# Editing a minibinder, side chain by side chain

Our target is the O-GlcNAc transferase C-terminal domain-containing protein from Oleiharenicola lentus.

Target sequence: MLFVSAANFYKITPEMLELWARLLAAVPGARLLLHPLNDNGSSPYPIKRFCAEFDHVLEAHGVAPERLIVSSIRFPSCTDAGELLKLGDVYLDTHSFAGVHVAADALEHGLPVVTCEGGTFRSLTGAALLRSLGLDELIVSNDEAYLALCSELAYEPAYRAYFRSRITATAVSA

Starting minibinder: PSEADLRREIRGMLERVAREIRAQGREPREPVSDELVDEVFQEYMPFRRRGRIRLFVRMLEVLMN

Folding the sequences together gives this model.
Amino acid sequence: MLFVSAANFYKITPEMLELWARLLAAVPGARLLLHPLNDNGSSPYPIKRFCAEFDHVLEAHGVAPERLIVSSIRFPSCTDAGELLKLGDVYLDTHSFAGVHVAADALEHGLPVVTCEGGTFRSLTGAALLRSLGLDELIVSNDEAYLALCSELAYEPAYRAYFRSRITATAVSA
Amino acid sequence: PSEADLRREIRGMLERVAREIRAQGREPREPVSDELVDEVFQEYMPFRRRGRIRLFVRMLEVLMN
């Protein structure tokens, strides 16, 4: 089971790190693959600081550091985030700062996208994408619902396959 | 296309969506303003590059309704 996000590191708040650590703790067999940089963003300072912060949060939740995969540090870098998305089972959108164009890329590869809507424009764009494609079941409104839906998608292969079939039939790829 | 051209393109899309909402007897959630154009601009460029303009307009319809 591989959760994936290609949100840039500045869209991944401390609250988002905490939520993803809780998710990995709740789904012991899962890993998280991140590509938190732009295609040509390779600055070592932001990435090293990001990874150190997340490793600390993971440790606090009893999650082994091997459960986190960051493409530009822990794997040979991939220059195309789209190729990384093909490896994943579920795409994790970020909230307060949605990465809506990368979420659209994930949908184009057939990945279920889980998004949490808020009260601001930037927190609604992931939900707007899913609603425009008739995928409202993948929209949640709080962290607990986010965890519950991500866990359900992780443990229920038939539920993932159901969404993959519906997503492949959408107009994203047109 | 210049940034000014792209901002005019975005404003045109927003104004069209607002007119459609009003034609249905409703009001858009918020007015078309420079602030709204600025917020949309950052999300529009990646969609435009990938040829997903129709999808982006549908997203704006959801966001403004």

Every structure and binding outcome here is computed, and none is measured.

## 1. L36M and F47Y

We begin with two edits in the binder's second helix, L36M and F47Y. L36 rests against the target's F121, while F47 covers the target's V100, H101 and A104.

This candidate ranks far worse, so the starting sequence remains our working design. The prediction cannot place it reliably, leaving us no new contacts to read. A tyrosine hydroxyl may be costly to bury, but we cannot separate that from the methionine's effect.

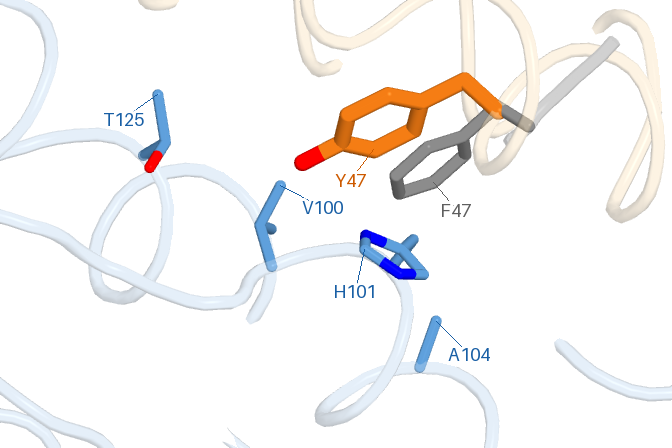
F47Y, with the candidate laid onto the earlier pose, shows the old side chain in gray, the new one in orange and target residues V100, H101, A104 and T125 in blue. Dashes in these pictures mark polar contacts in a single prediction; a bond that most other predictions lack is treated as absent in the text.

## 2. V40F

Now take V40F, in the same helix, where the valine touches the target's F121.

The edit is predicted to improve binding, and we keep it. F40 meets the same partner, probably offering its ring a broader nonpolar surface. Elsewhere, the binder's R29 and E30 reach target L124 and F121 respectively, and its E39 forms a salt bridge with target R122.

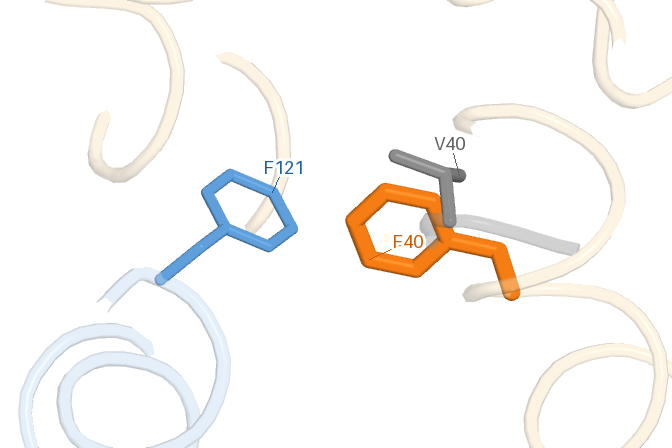
V40F is shown beside the target's F121.

## 3. E43I and R58K

Next come E43I in helix 2 and R58K in helix 3. In the working design, E43 lies against target V100 and H101, hydrogen-bonds to H101 and pairs with target K11. R58 makes a backbone hydrogen bond to target S132.

The candidate ranks better, and both edits go forward. I43 gives up the polar bonds and sits against target V100 and T125, while K58 only grazes S132. Plausibly a nonpolar side chain suits this spot because burying a charge costs more than its bonds repay, though neither edit is tested alone.

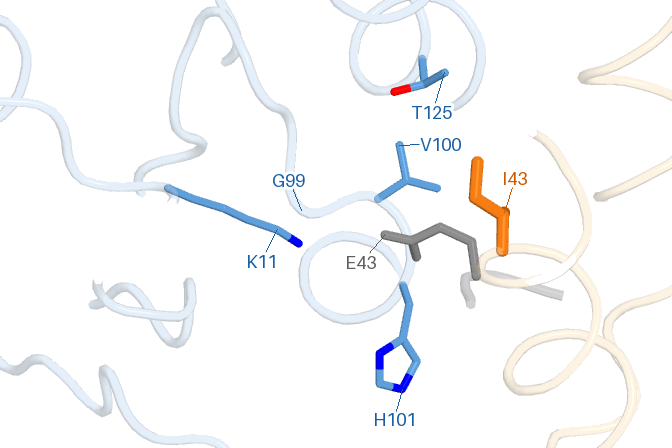
E43I appears among target residues K11, V100, H101 and T125.

## 4. F47I and L63I

What about two isoleucines, F47I and L63I? F47 spans target V100, H101 and A104. L63, near the end of helix 3, contacts target F121, L124 and A128.

We get a candidate expected to be a much weaker binder, and we set it aside. I47 scarcely reaches V100 and H101, and I63 loses L124. Isoleucine branches close to the backbone and may lack the reach for either site. A new hydrogen bond from binder R52 to the H101 backbone does not compensate.

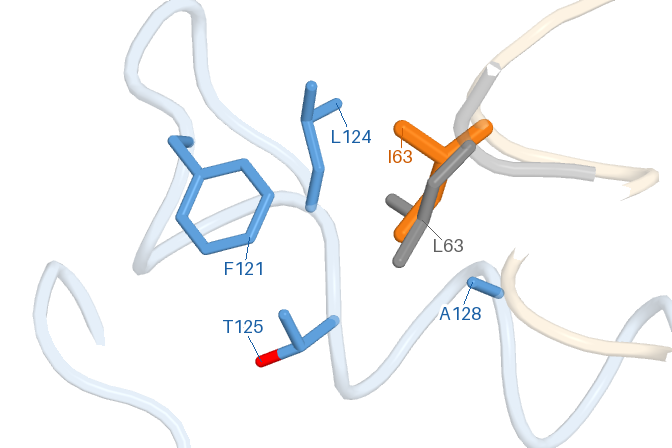
L63I is drawn with target residues F121, L124, T125 and A128.

## 5. L36R and F47I

Here F47I is paired with L36R. The original leucine leans on target F121, and the phenylalanine on target V100, H101 and A104.

This pair ranks far worse than the working design. R36 merely brushes F121, and I47 keeps only a faint contact with V100. Two poor candidates now share F47I, which makes it a suspect, although a charge beside F121 could also contribute.

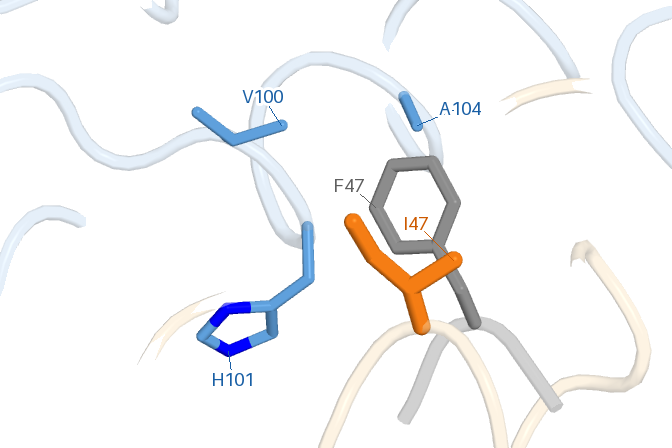
F47I is seen with target residues V100, H101 and A104.

## 6. E39K and R54E

Consider two charge reversals, E39K in helix 2 and R54E in helix 3. E39 holds the salt bridge to target R122, and R54 touches target A174.

Predicted binding is essentially unchanged, and the working design stays. K39 loses the bridge but lies against target F121, while E54 hardly meets A174. Perhaps neither original contact matters much, or perhaps gains and losses cancel.

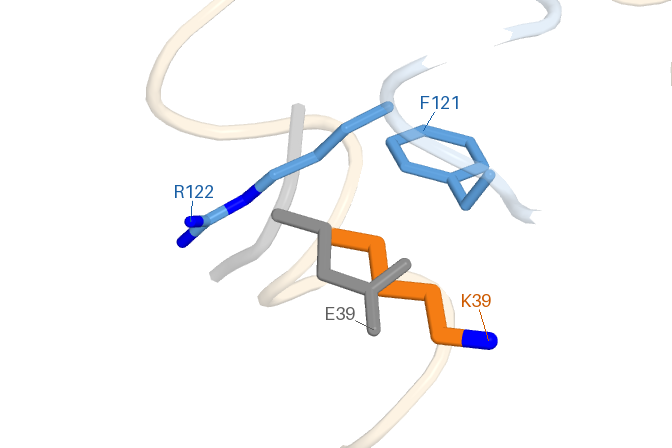
E39K is shown near the target's F121 and R122.

## 7. E30F and R52Y

This candidate carries E30F in a binder loop and R52Y in helix 3. At this stage E30 has no consistent partner. R52 touches target A104, D105 and V172, with salt bridges to D105 and E108.

Together, the edits are predicted to improve binding greatly, and both enter the working design. F30 settles against target F121 and L124. Y52 lies along target A104, E108, V172 and S173 and hydrogen-bonds to D105. The binder's R50 also gains contact with target H101 and D105. The likely benefit is more buried surface with a polar link retained, but we cannot divide the credit.

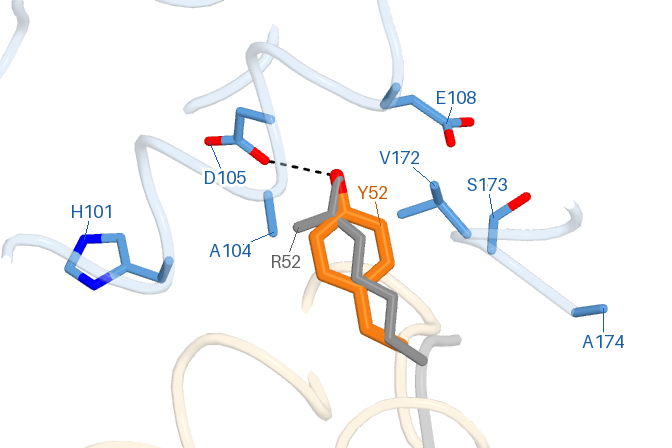
R52Y appears with target residues including A104, D105, E108, V172 and S173.

## 8. F40A

With F40A, the helix 2 ring that contacts target F121 becomes a methyl group.

The candidate is predicted to bind more weakly, so F40 stays. A40 only just reaches F121, and new contacts from the binder's loop to target T120 and L124 do not make up for it. Phenylalanine has now outranked both valine and alanine as single edits, suggesting that its larger surface matters.

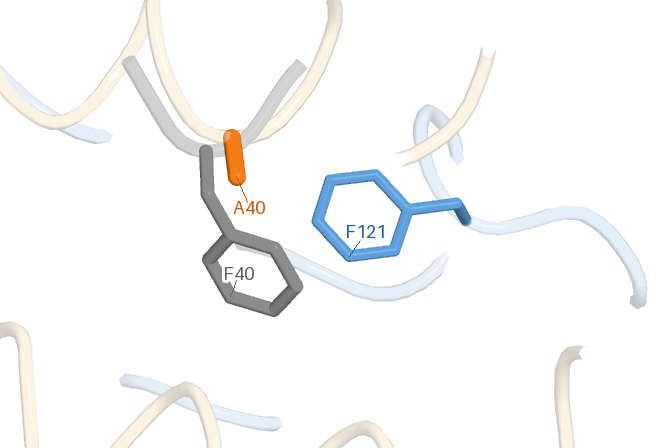
F40A is drawn next to the target's F121.

## 9. K58R and L63Y

Turn to helix 3, with K58R and L63Y. K58 skims target S132, while L63 nestles among target F121, L124, T125 and A128.

The result ranks far worse, and neither edit is kept. R58 makes only glancing contacts. Y63 loses A128, and the binder's F30 comes away from F121. Since arginine at 58 was present in earlier working designs, the likelier problem is a tyrosine too bulky or polar for the leucine's niche.

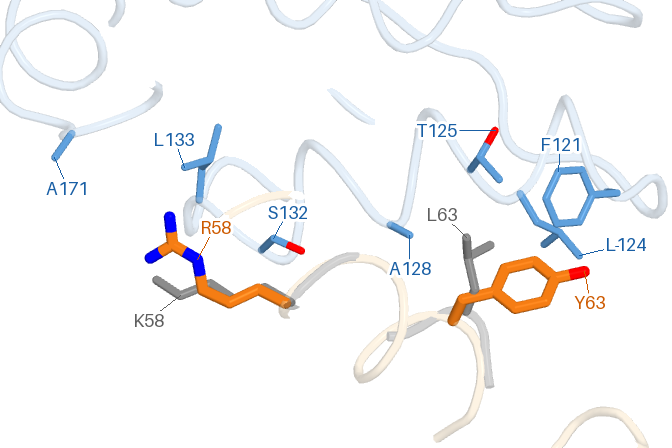
L63Y and K58R are shown with target residues including F121, L124, A128, S132 and L133.

## 10. Y52F and L63K

Now we have Y52F and L63K. Y52 hydrogen-bonds to target D105 and touches A104, E108, V172 and S173. L63 occupies the largely nonpolar site between target F121 and A128.

These edits are predicted to impair binding severely, and we drop them. No trustworthy arrangement of the complex emerges, so contacts cannot explain the result. Chemically, one edit removes a bonding hydroxyl and the other risks burying a charge, and either could hurt.

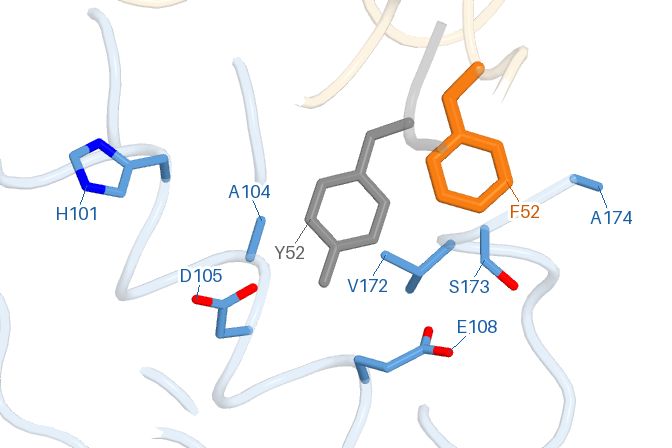
Y52F, with the candidate laid onto the earlier pose, appears near target A104, D105, E108 and V172.

## 11. F47E

F47E puts a carboxylate in place of the helix 2 ring over target V100, H101 and A104.

This single edit ranks far worse, and F47 remains. E47 finds no lasting partner. The binder's P46 and R50 lose target H101, while its I43 and M45 pick that residue up, suggesting a shifted helix. The patch seems to need nonpolar cover, and nearby target D105 may also repel an acid.

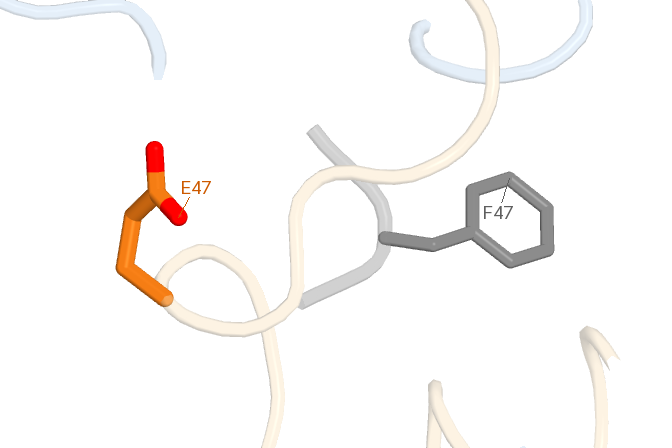
F47E is shown with the old binder laid onto the new pose and no target residue near enough to draw.

## 12. Y52W and M59F

Two helix 3 residues grow with Y52W and M59F. Y52 bonds to target D105 and reaches S173. M59 contacts target V100, A128 and L129, with a backbone hydrogen bond to S132.

We expect a weaker binder from this pair, so the working design holds. W52 loses the D105 bond and S173. F59 adds target T125, but the binder's F47 leaves V100 and H101 and meets L129. The larger rings may be crowding a neighbor out of position.

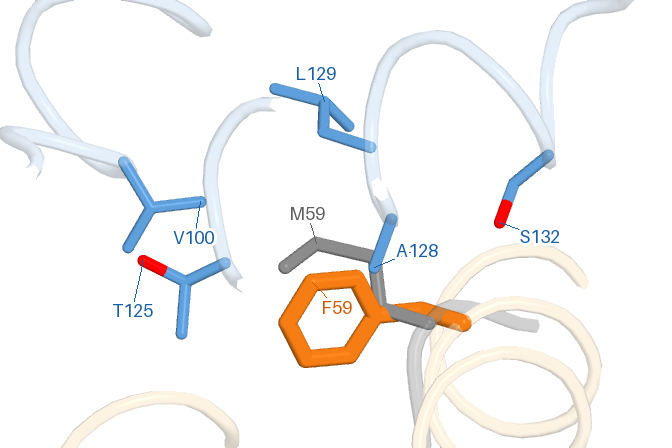
M59F sits among target residues V100, T125, A128, L129 and S132.

## 13. E39S and F40Y

Back in helix 2, the edits are E39S and F40Y. Both original residues touch target F121, and E39 also pairs with target R122.

The candidate is predicted to bind far more weakly and is not retained. Neither new side chain holds a stable contact, and the binder's F30 and L63 lose F121 as well. Candidate 6 gave up the salt bridge with little net effect, so suspicion falls on the tyrosine hydroxyl disturbing this nonpolar cluster, though that edit is not isolated.

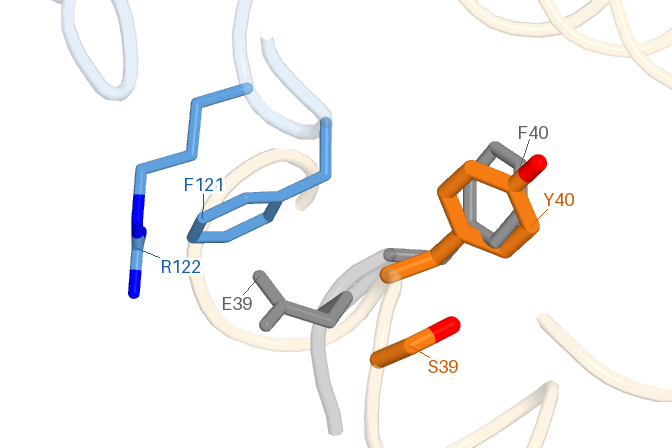
E39S and F40Y are drawn with the target's F121 and R122.

## 14. L55F

L55F changes a helix 3 leucine that rests between the target's L129 and L133.

It ranks worse, and we keep the leucine. F55 retains both partners and adds target V172. However, binder Y52 loses V172 and S173, and binder M59 loses its backbone bond to target S132. The ring may be competing for space that the tyrosine already uses well.

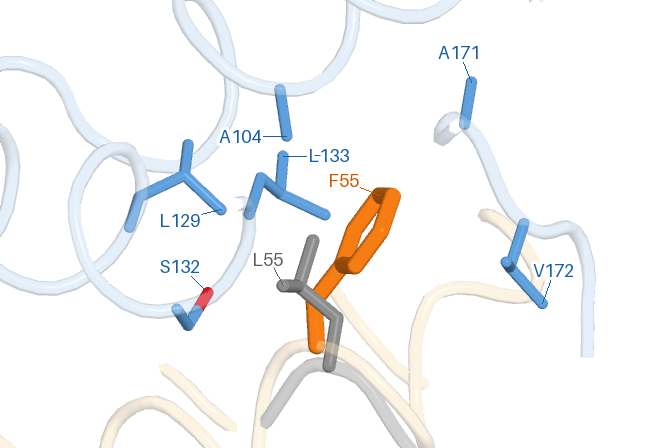
L55F appears with target residues including L129, S132, L133 and V172.

## 15. R29A and F47M

Take R29A in the loop together with F47M. R29 lightly touches target L124, and F47 covers target V100, H101 and A104.

The ranking is about level, leaving the working design as it is. A29 has no regular partner, while M47 keeps V100 and H101 but misses A104. Long, flexible and nonpolar, methionine can apparently do much of the ring's job.

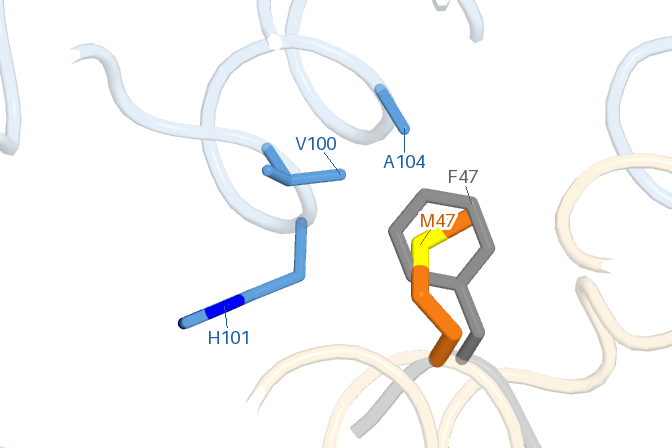
F47M is shown against target residues V100, H101 and A104.

## 16. F40L and F47K

F40L and F47K replace two rings in helix 2, the first facing target F121 and the second target V100, H101 and A104.

A much weaker binder is expected, so both rings stay. L40 still meets F121, but K47 makes no persistent contact, and binder P46 loses H101. The resemblance to F47E suggests that either charge is unwelcome at 47, although leucine may add to the loss.

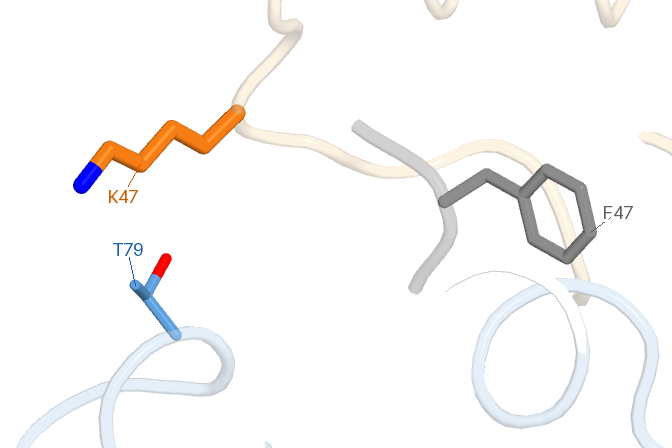
F47K, with the old binder laid onto the new pose, is drawn with target T79.

## 17. F30L and Y52R

Now consider F30L and Y52R. The loop's F30 contacts target F121 and L124. Y52 lies along target A104, E108, V172 and S173 and bonds to D105.

This candidate ranks far worse, and neither edit goes forward. L30 only grazes F121. R52 restores the salt bridges to D105 and E108, yet binder R50 no longer rests against target H101 and D105. As in candidate 7, the two aromatic residues together seem worth more than those bridges, and their separate shares remain unknown.

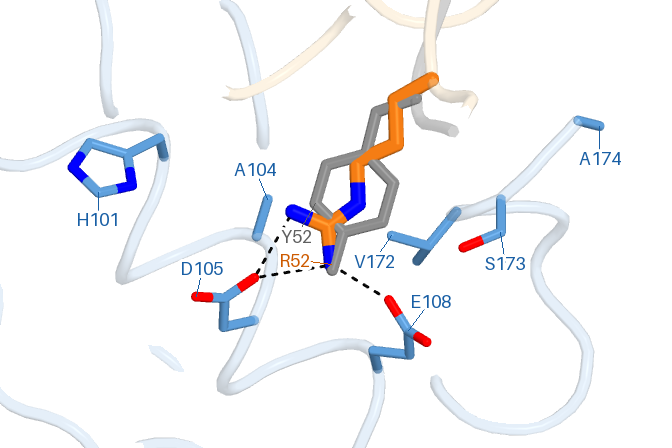
Y52R is seen with target residues including A104, D105, E108, V172 and S173.

## What the target asks of a binder

The best design overall is candidate 7, which carries E30F, V40F, E43I, R52Y and R58K. It ranks far better than the start, and its interface is predicted with confidence.

Final sequence: PSEADLRREIRGMLERVAREIRAQGREPRFPVSDELVDEFFQIYMPFRRRGYIRLFVKMLEVLMN

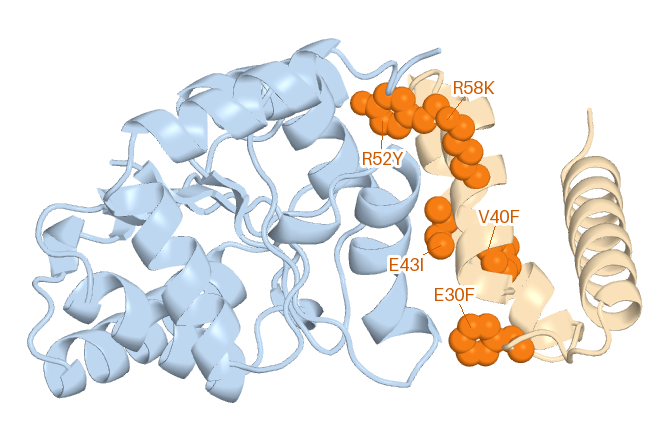
The whole final complex shows the target in pale blue and the binder in pale orange, with side chains that differ from the start as orange spheres.

So what do the predictions favor? First, a nonpolar cluster around target F121, built from binder F30, L36, F40 and L63. The clearest evidence is for phenylalanine at 40. Every replacement of L63 ranks far worse, though always alongside another edit.

Second, they favor nonpolar cover for target V100 and H101 from binder I43, P46 and F47, with methionine apparently tolerated at 47. Beside this, binder R50 and Y52 give target D105 polar partners, while binder L55, M59 and V62 line the target helix bearing A128, L129 and L133.

The predictions argue against charge or isoleucine at binder position 47, small side chains at 40 and phenylalanine at 55. Less directly, they discourage tyrosine at 40, 47 or 63 and enlarging 52 and 59 together. Overall, they favor well-fitted nonpolar surface over extra salt bridges, provided each side chain leaves its neighbors room.